# Fitting a nanobody to a BON domain-containing protein

How does a binder grip a surface that is oily in one spot and charged in the next? This site on a BON domain-containing protein mixes aromatic rings and aliphatic side chains with arginines and exposed backbone, across both helices and loops. Covering the oily groups pays, but every polar group pulled out of water needs a new partner.

Target sequence: MEAEILSDGRVVLQGEVVRPTTSDDAENRVRRIESVSGVVNEIKVLSLSPRDSELRIALYRAIYDWNSPLFRYAMRAMPPIHIIVENGRVTLKGAVATQLESQLASNAANHVSGIFEVRNELRVDN

Starting nanobody: DVQLQASGGGSVQAGGSLRLSCVASQNIESFPTMGWYRQVPGSQRERVALIRDDETNYAGSVEGRFTISRDNAKNSIYLQMNNLKPEDSAVYYCRADSPPAYWGQGTQVTVSS

All structures and binding effects here are computed from modelled interfaces, not measured. Numbering runs sequentially along each chain and follows no antibody scheme. Each trial starts from the best design so far.

## Trial 1: T56R

Thr56, in the binder's CDR2 loop, only grazes the target's Trp66. If T56R were adopted, would we expect it to be worth keeping?

Prediction: Yes, modelled binding improves, and T56R is carried forward.

Arg56 also just brushes Trp66, while the binder's Arg95 loses contact with the target's Pro79. The contacts do not explain the gain.

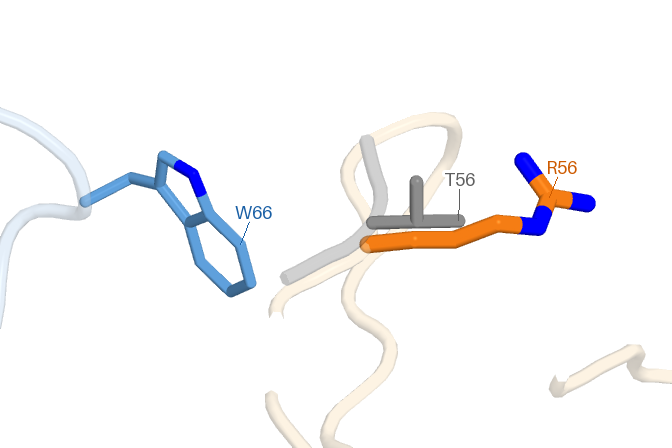
T56R beside the target's Trp66, with the old side chain in gray, the new one in orange and the target in blue. The close-ups each come from a single predicted structure, whose polar contacts are dashed; the description keeps to bonds found in a majority of the models.

## Trial 2: P100R

The binder's Pro100, in CDR3, rests against the target's loop residues Val18 and Leu46. What is your best estimate: does P100R strengthen, weaken or preserve binding?

Prediction: It weakens binding greatly, by this estimate, so Pro100 stays.

No reliable bound arrangement emerges. A long, charged side chain is probably a poor substitute for a compact ring on this oily patch.

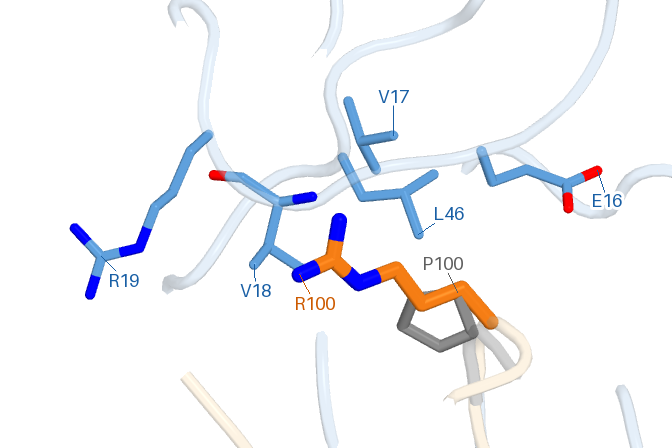
P100R laid onto the earlier pose, near the target's Glu16, Val18, Arg19 and Leu46.

## Trial 3: E55N and D97F

In the binder, Glu55 of CDR2 lies against the target's Trp66, and Asp97 of CDR3 both touches and hydrogen-bonds to the target's Tyr60. Would E55N with D97F be predicted to mature affinity?

Prediction: No, the pair erodes computed affinity and is dropped.

Asn55 still meets Trp66, and Phe97 meets Tyr60 without the hydrogen bond. The binder's Arg95 gains contact with the target's Ala77 but loses its bond to the Ala74 backbone, and packing thins at the target's Ile57 and Met75. The lost hydrogen bonds may be the cost, though neither mutation is tested alone.

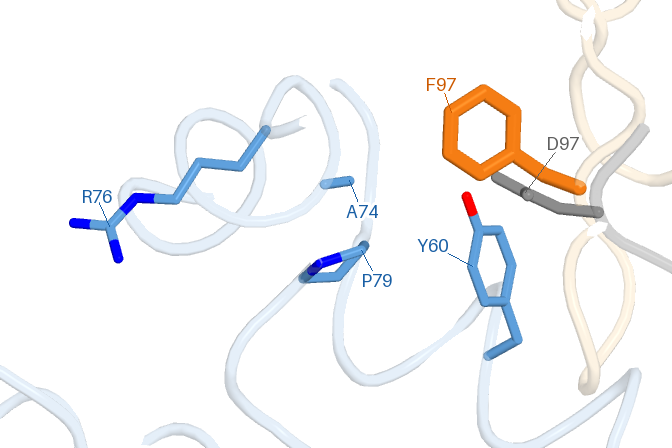
D97F among the target's Tyr60, Ala74, Arg76 and Pro79.

## Trial 4: P100F

Return to the binder's Pro100, on the target's Val18 and Leu46. Claim: the P100F variant and the best design so far are predicted to bind about equally. True or false?

Prediction: False; the variant is expected to bind far worse and is set aside.

The nanobody cannot be placed with confidence. Since oily phenylalanine fares as badly as arginine, proline's small size or its restraint of the backbone probably matters.

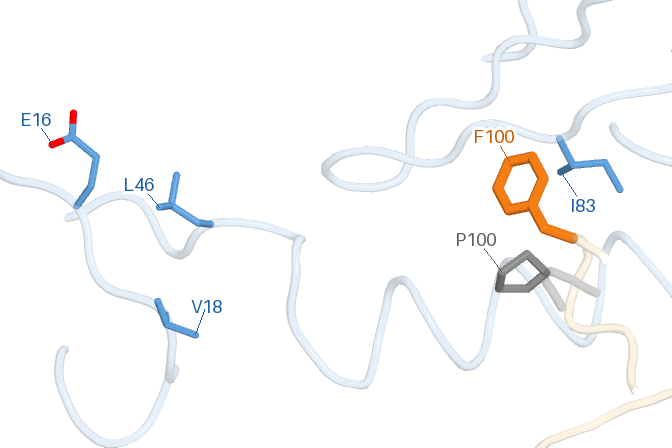
P100F with the target's Glu16, Val18, Leu46 and Ile83.

## Trial 5: L50E and R95K

The binder's Leu50, in CDR2, covers the target's Phe71 and Met75. Its Arg95, in CDR3, hydrogen-bonds to the target backbone at Ala74, Arg76 and Ala77. If we introduced L50E and R95K, should we expect improvement?

Prediction: No, expect a steep decline. Neither is kept.

There is no dependable pose to inspect. Glutamate would put charge on a hydrophobic surface, and lysine cannot bridge backbone oxygens as arginine's broad head does. Either could be responsible.

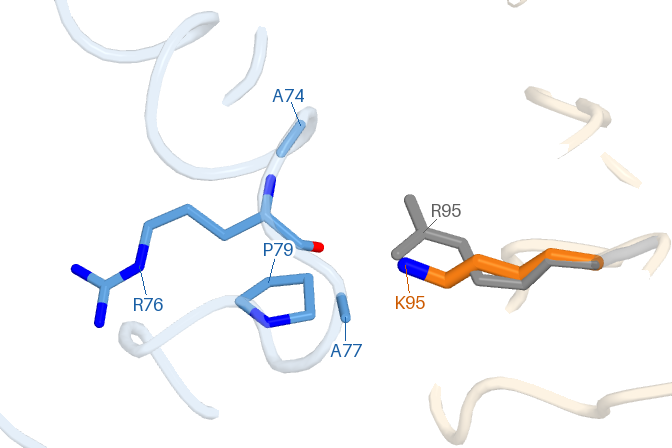
R95K laid onto the earlier pose, with the target's Ala74, Arg76, Ala77 and Pro79.

## Trial 6: F31Y and N57Q

Phe31 in the binder's CDR1 skims the target's Arg61, while Asn57 in CDR2 leans on the target's Trp66. If the binder carried F31Y and N57Q, would its predicted binding get stronger?

Prediction: No, it would be expected to weaken sharply, so both are discarded.

These mutations look conservative, yet the bound position becomes uncertain. Each lengthens a side chain, perhaps where there is no room, but we cannot separate their effects.

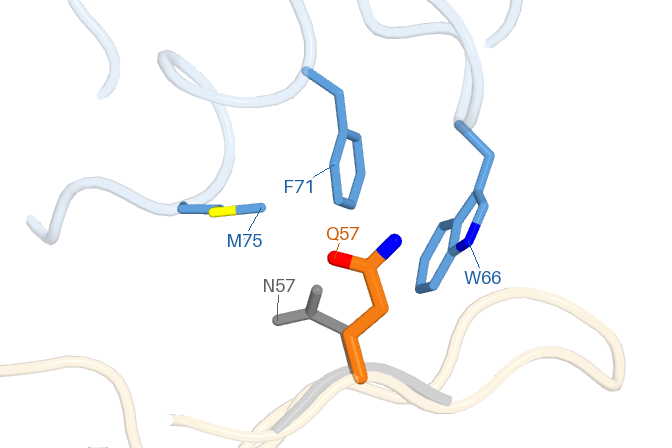
N57Q laid onto the earlier pose, near the target's Trp66, Phe71 and Met75.

## Trial 7: P32A

The binder's Pro32, in CDR1, sits on a target helix at Ile57, Tyr60 and Arg61. If P32A were adopted, would we expect it to be worth keeping?

Prediction: Not especially; modelled binding barely changes, and Pro32 stays.

Ala32 still touches Ile57 and Tyr60, and its backbone hydrogen-bonds to Arg61. Elsewhere the binder gains contacts with the target's Trp66 and Ala77 and loses some with Tyr60 and Met75. These trades may cancel, and the proline ring itself seems dispensable here.

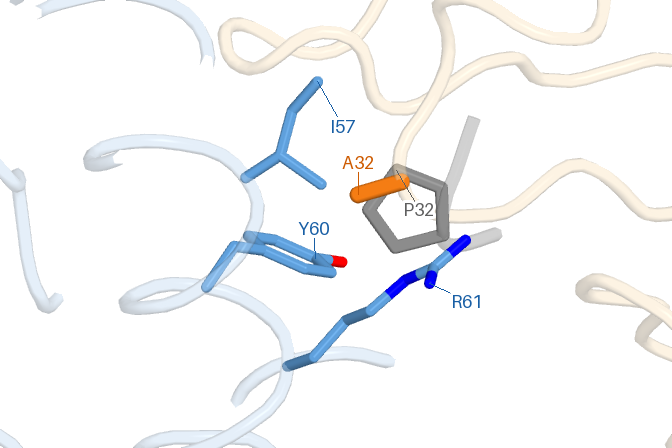
P32A against the target's Ile57, Tyr60 and Arg61.

## Trial 8: P32Y

Now put tyrosine where the binder's Pro32 meets the target's Ile57, Tyr60 and Arg61. Would you estimate that P32Y strengthens, weakens or preserves binding?

Prediction: It weakens binding severely, by this estimate, and is not retained.

Tyr32 touches Tyr60 and Arg61 and hydrogen-bonds to the target backbone at Tyr64 and Trp66. But the nanobody shifts: its Asp1 loses a salt bridge to the target's Arg19, its Thr33 leaves Tyr60, and its Arg52 loses a bond to the Tyr64 backbone. Making room for the ring apparently costs more than the new bonds repay.

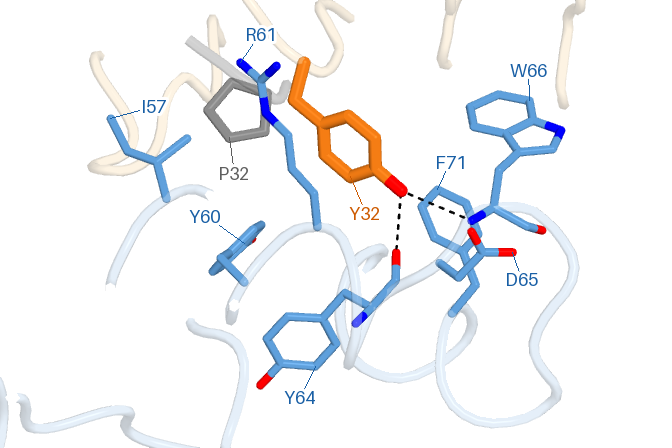
P32Y with the target's Tyr60, Arg61, Tyr64 and Trp66.

## Trial 9: D53G and P99G

The binder's Asp53, in CDR2, forms a salt bridge with the target's Arg61. Its Pro99, in CDR3, nestles against the target's Arg56, Ile57 and Tyr60. Would you expect D53G with P99G to be affinity-maturing?

Prediction: No, predicted affinity erodes badly, and the pair is dropped.

No convincing complex forms in the model. Glycines remove both side chains and probably loosen both loops, though the share owed to each mutation is unknown.

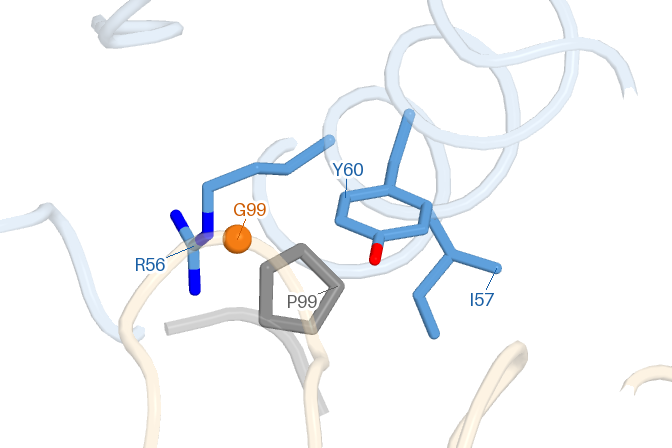
P99G laid onto the earlier pose, beside the target's Arg56, Ile57 and Tyr60.

## Trial 10: P32M

This time flexible methionine replaces the binder's Pro32 on the target's Ile57, Tyr60 and Arg61. Claim: P32M leaves predicted binding about equal to that of the best design so far. True or false?

Prediction: False; the variant binds far worse in the model and is set aside.

Its placement is unreliable. With alanine tolerated and tyrosine disfavored, the likely problem is size, even for a side chain that can bend.

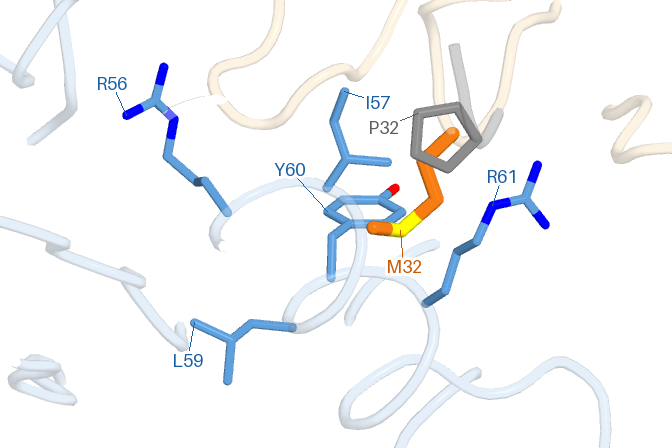
P32M laid onto the earlier pose, near the target's Ile57, Tyr60 and Arg61.

## Trial 11: T33K

Next door in CDR1, the binder's Thr33 touches the target's Tyr60. If we introduced T33K, should we expect the binder to improve?

Prediction: No, expect a large decline. The mutation is not kept.

The model offers no trustworthy pose. Lysine would probably carry its charge into a sheltered, aromatic neighborhood that compensates poorly for lost water.

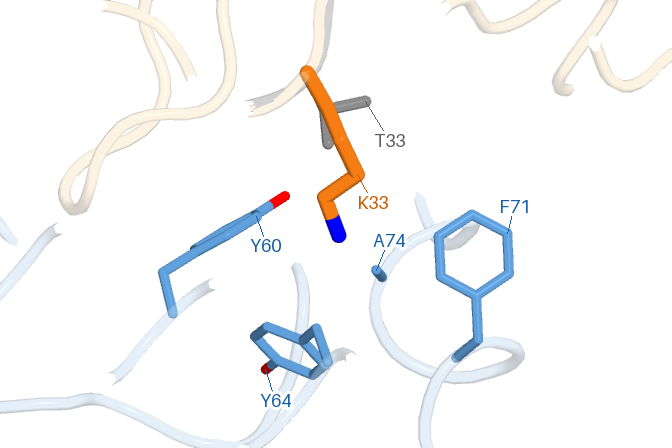
T33K laid onto the earlier pose, among the target's Tyr60, Tyr64, Phe71 and Ala74.

## Trial 12: P32K

Consider lysine in place of the binder's Pro32, which contacts the target's Ile57, Tyr60 and Arg61. If the binder carried P32K, would its modelled binding get stronger?

Prediction: No, it would be expected to weaken greatly, so Pro32 remains.

The nanobody adopts a different pose, with Lys32 hydrogen-bonded to the target's Asn87 and close to the like charge of the target's Arg51. Bulk again seems the likely obstacle at the original site, perhaps worsened by repulsion from Arg61.

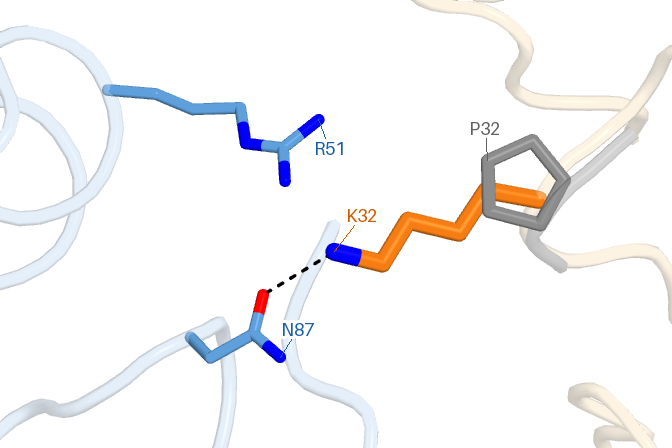
P32K near the target's Arg51 and Asn87, with the old binder laid onto the new pose.

## Trial 13: R52Y and E55D

The binder's Arg52 and Glu55, both in CDR2, rest on the target's Trp66. Arg52 also hydrogen-bonds to the target's Tyr64 backbone, despite lying near the target's positive Arg61. If R52Y and E55D were adopted, would we expect them to be worth keeping?

Prediction: No, computed binding falls steeply, and both are discarded.

The bound arrangement is left in doubt. Losing arginine's backbone bond may outweigh any relief from repulsion, but the shorter acid at position 55 could also contribute.

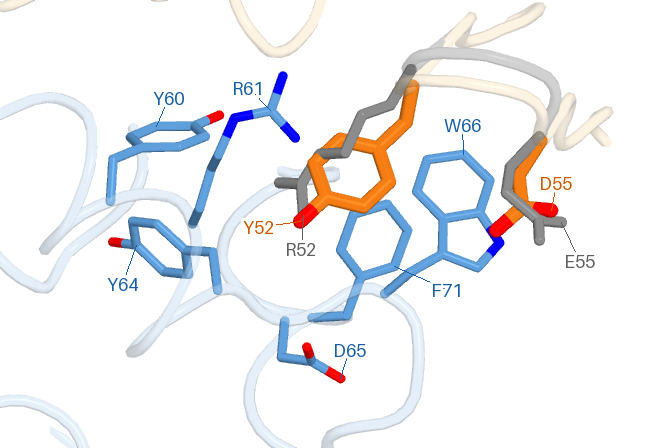
R52Y and E55D laid onto the earlier pose, near the target's Arg61, Tyr64 and Trp66.

## Trial 14: P32Y and E55Y

Recall that the binder's Pro32 touches the target's Ile57, Tyr60 and Arg61, and its Glu55 touches the target's Trp66. What is your estimate: do P32Y and E55Y together strengthen, weaken or preserve binding?

Prediction: They weaken it, by this estimate, and are not retained.

Tyr32 again bonds to the target backbone at Tyr64 and Trp66, and the pose again shifts, breaking the salt bridge to the target's Arg19. Tyr55 lies on Trp66, and the binder's Tyr32 and Thr33 reach the target's Phe71. The decline is milder than with P32Y alone, which suggests that Tyr55 helps in this setting.

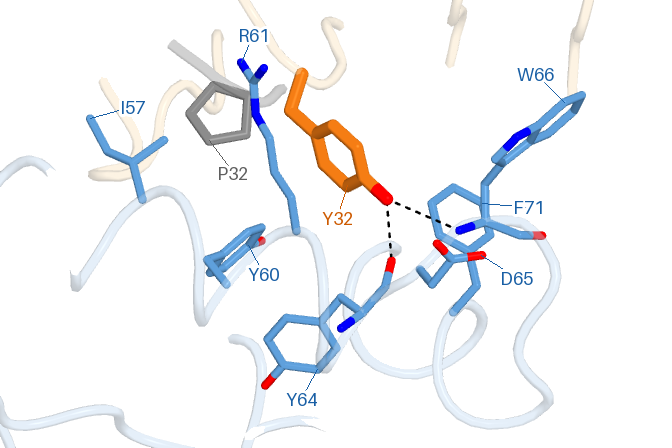
P32Y with the target's Tyr60, Arg61, Tyr64, Trp66 and Phe71.

## Trial 15: P100G

Glycine removes the ring that the binder's Pro100 sets against the target's Val18 and Leu46. Would P100G be predicted to mature affinity?

Prediction: No, it erodes modelled affinity severely and is dropped.

No pose is well supported. Charged, aromatic and tiny replacements have all fared poorly, so bulk alone is not the explanation. Proline probably supplies both a snug fit and a stiffened loop.

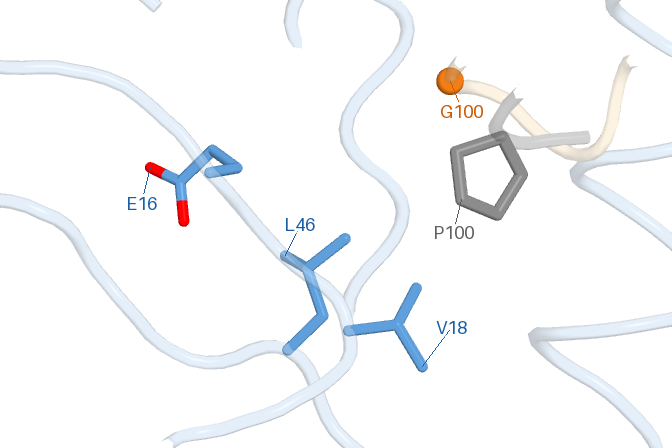
P100G beside the target's Glu16, Val18 and Leu46.

## Trial 16: D97R

The binder's Asp97 lies against the target's Tyr60 and hydrogen-bonds to it. Claim: the D97R variant and the best design so far are expected to bind about equally. True or false?

Prediction: False; the variant is predicted to bind far worse, so Asp97 stays.

The complex cannot be modelled with confidence. Arginine, like phenylalanine earlier, is larger than aspartate and cannot accept a hydrogen bond from tyrosine. A small acceptor seems to suit this position.

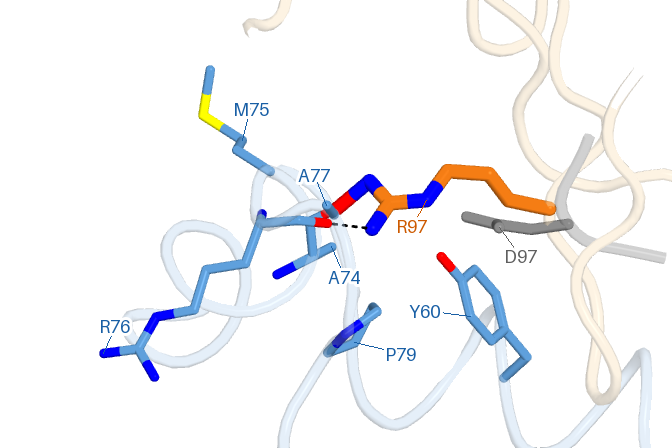
D97R among the target's Tyr60, Ala74, Arg76 and Pro79.

## Trial 17: E55L

Here the binder's Glu55, lying against the target's Trp66, changes on its own. If we introduced E55L, should we expect the binder to improve?

Prediction: Yes, improvement is expected, and E55L joins T56R in the best design so far.

Leu55 rests on the same tryptophan. A nonpolar side chain probably covers the ring at less cost than a carboxylate, which prefers water. That fits the apparent help from Tyr55; the asparagine and aspartate variants tell us little, because their effects are not isolated.

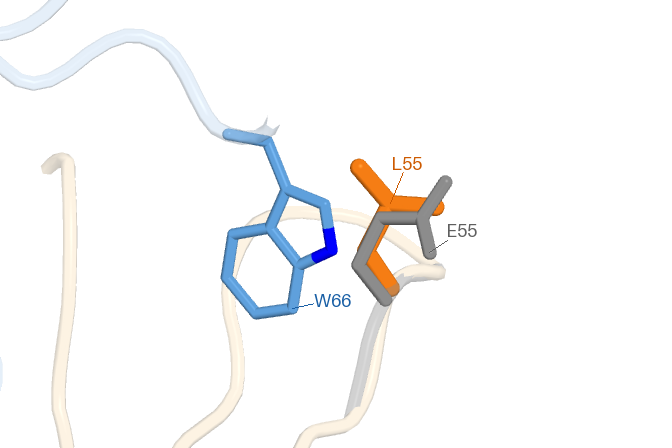
E55L against the target's Trp66.

## Trial 18: T33L and S98T

The binder's Thr33 contacts the target's Tyr60, while its Ser98, in CDR3, scarcely reaches the target's Ile57. If the binder carried T33L and S98T, would its predicted binding get stronger?

Prediction: Yes, it would be expected to strengthen, and both are carried forward.

Leu33 spans the target's Tyr60 and Phe71, whereas Thr98 still only grazes Ile57. The binder's Arg52 gains packing against the target's Arg61, and its Arg95 loses the bond to the target's Ala77 backbone. Better coverage of the aromatic patch is a plausible reason, but neither mutation can be credited alone.

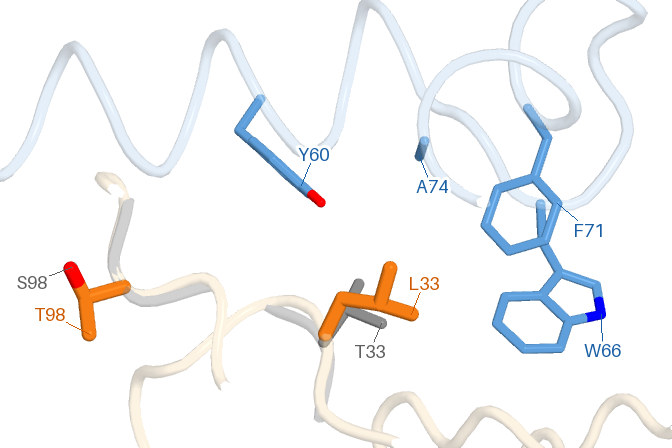
T33L and S98T with the target's Tyr60, Trp66, Phe71 and Ala74.

## What does this target want from a binder?

The best design overall carries T33L, E55L, T56R and S98T. It is predicted to bind far better than the starting nanobody, and its interface is modelled with confidence.

Final sequence: DVQLQASGGGSVQAGGSLRLSCVASQNIESFPLMGWYRQVPGSQRERVALIRDDLRNYAGSVEGRFTISRDNAKNSIYLQMNNLKPEDSAVYYCRADTPPAYWGQGTQVTVSS

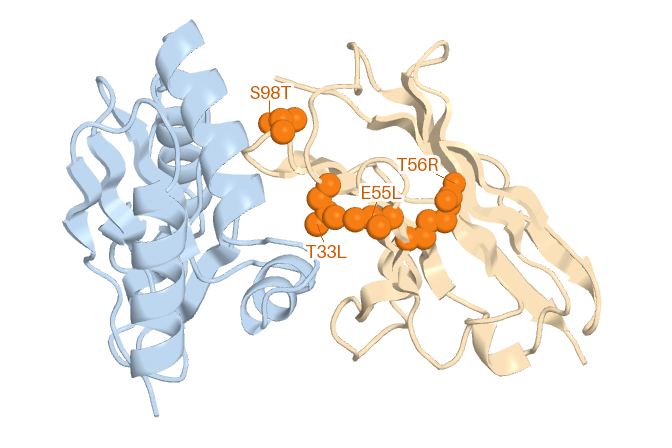
The whole final complex, with the target in pale blue, the binder in pale orange and the side chains that differ from the start as orange spheres.

The predictions favor nonpolar cover for the target's hydrophobic side chains. In the binder, Leu55 serves the target's Trp66, Leu50 its Phe71 and Met75, and Leu33, tested only alongside Thr98, its Tyr60 and Phe71. They also favor compact binder residues where the fit seems tight: proline or alanine at 32, proline at 100 against the target's Val18 and Leu46, and probably proline at 99.

Around this packing, the favored design keeps its polar partners. The binder's Asp97 hydrogen-bonds to the target's Tyr60, its Arg52 and Arg95 hold target backbone, and its Asp1 and Asp53 pair with the target's Arg19 and Arg61. Binder positions 50, 52, 53, 95 and 99 are tested only in pairs, and position 1 not at all, so their individual importance is less certain. Arginine at binder position 56 is favored without a clear structural reason.

What should the binder avoid? The predictions argue against bulk at 32, lysine at 33, arginine at 97 and replacing Pro100. They also warn against new hydrogen bonds that come at the price of moving the whole nanobody.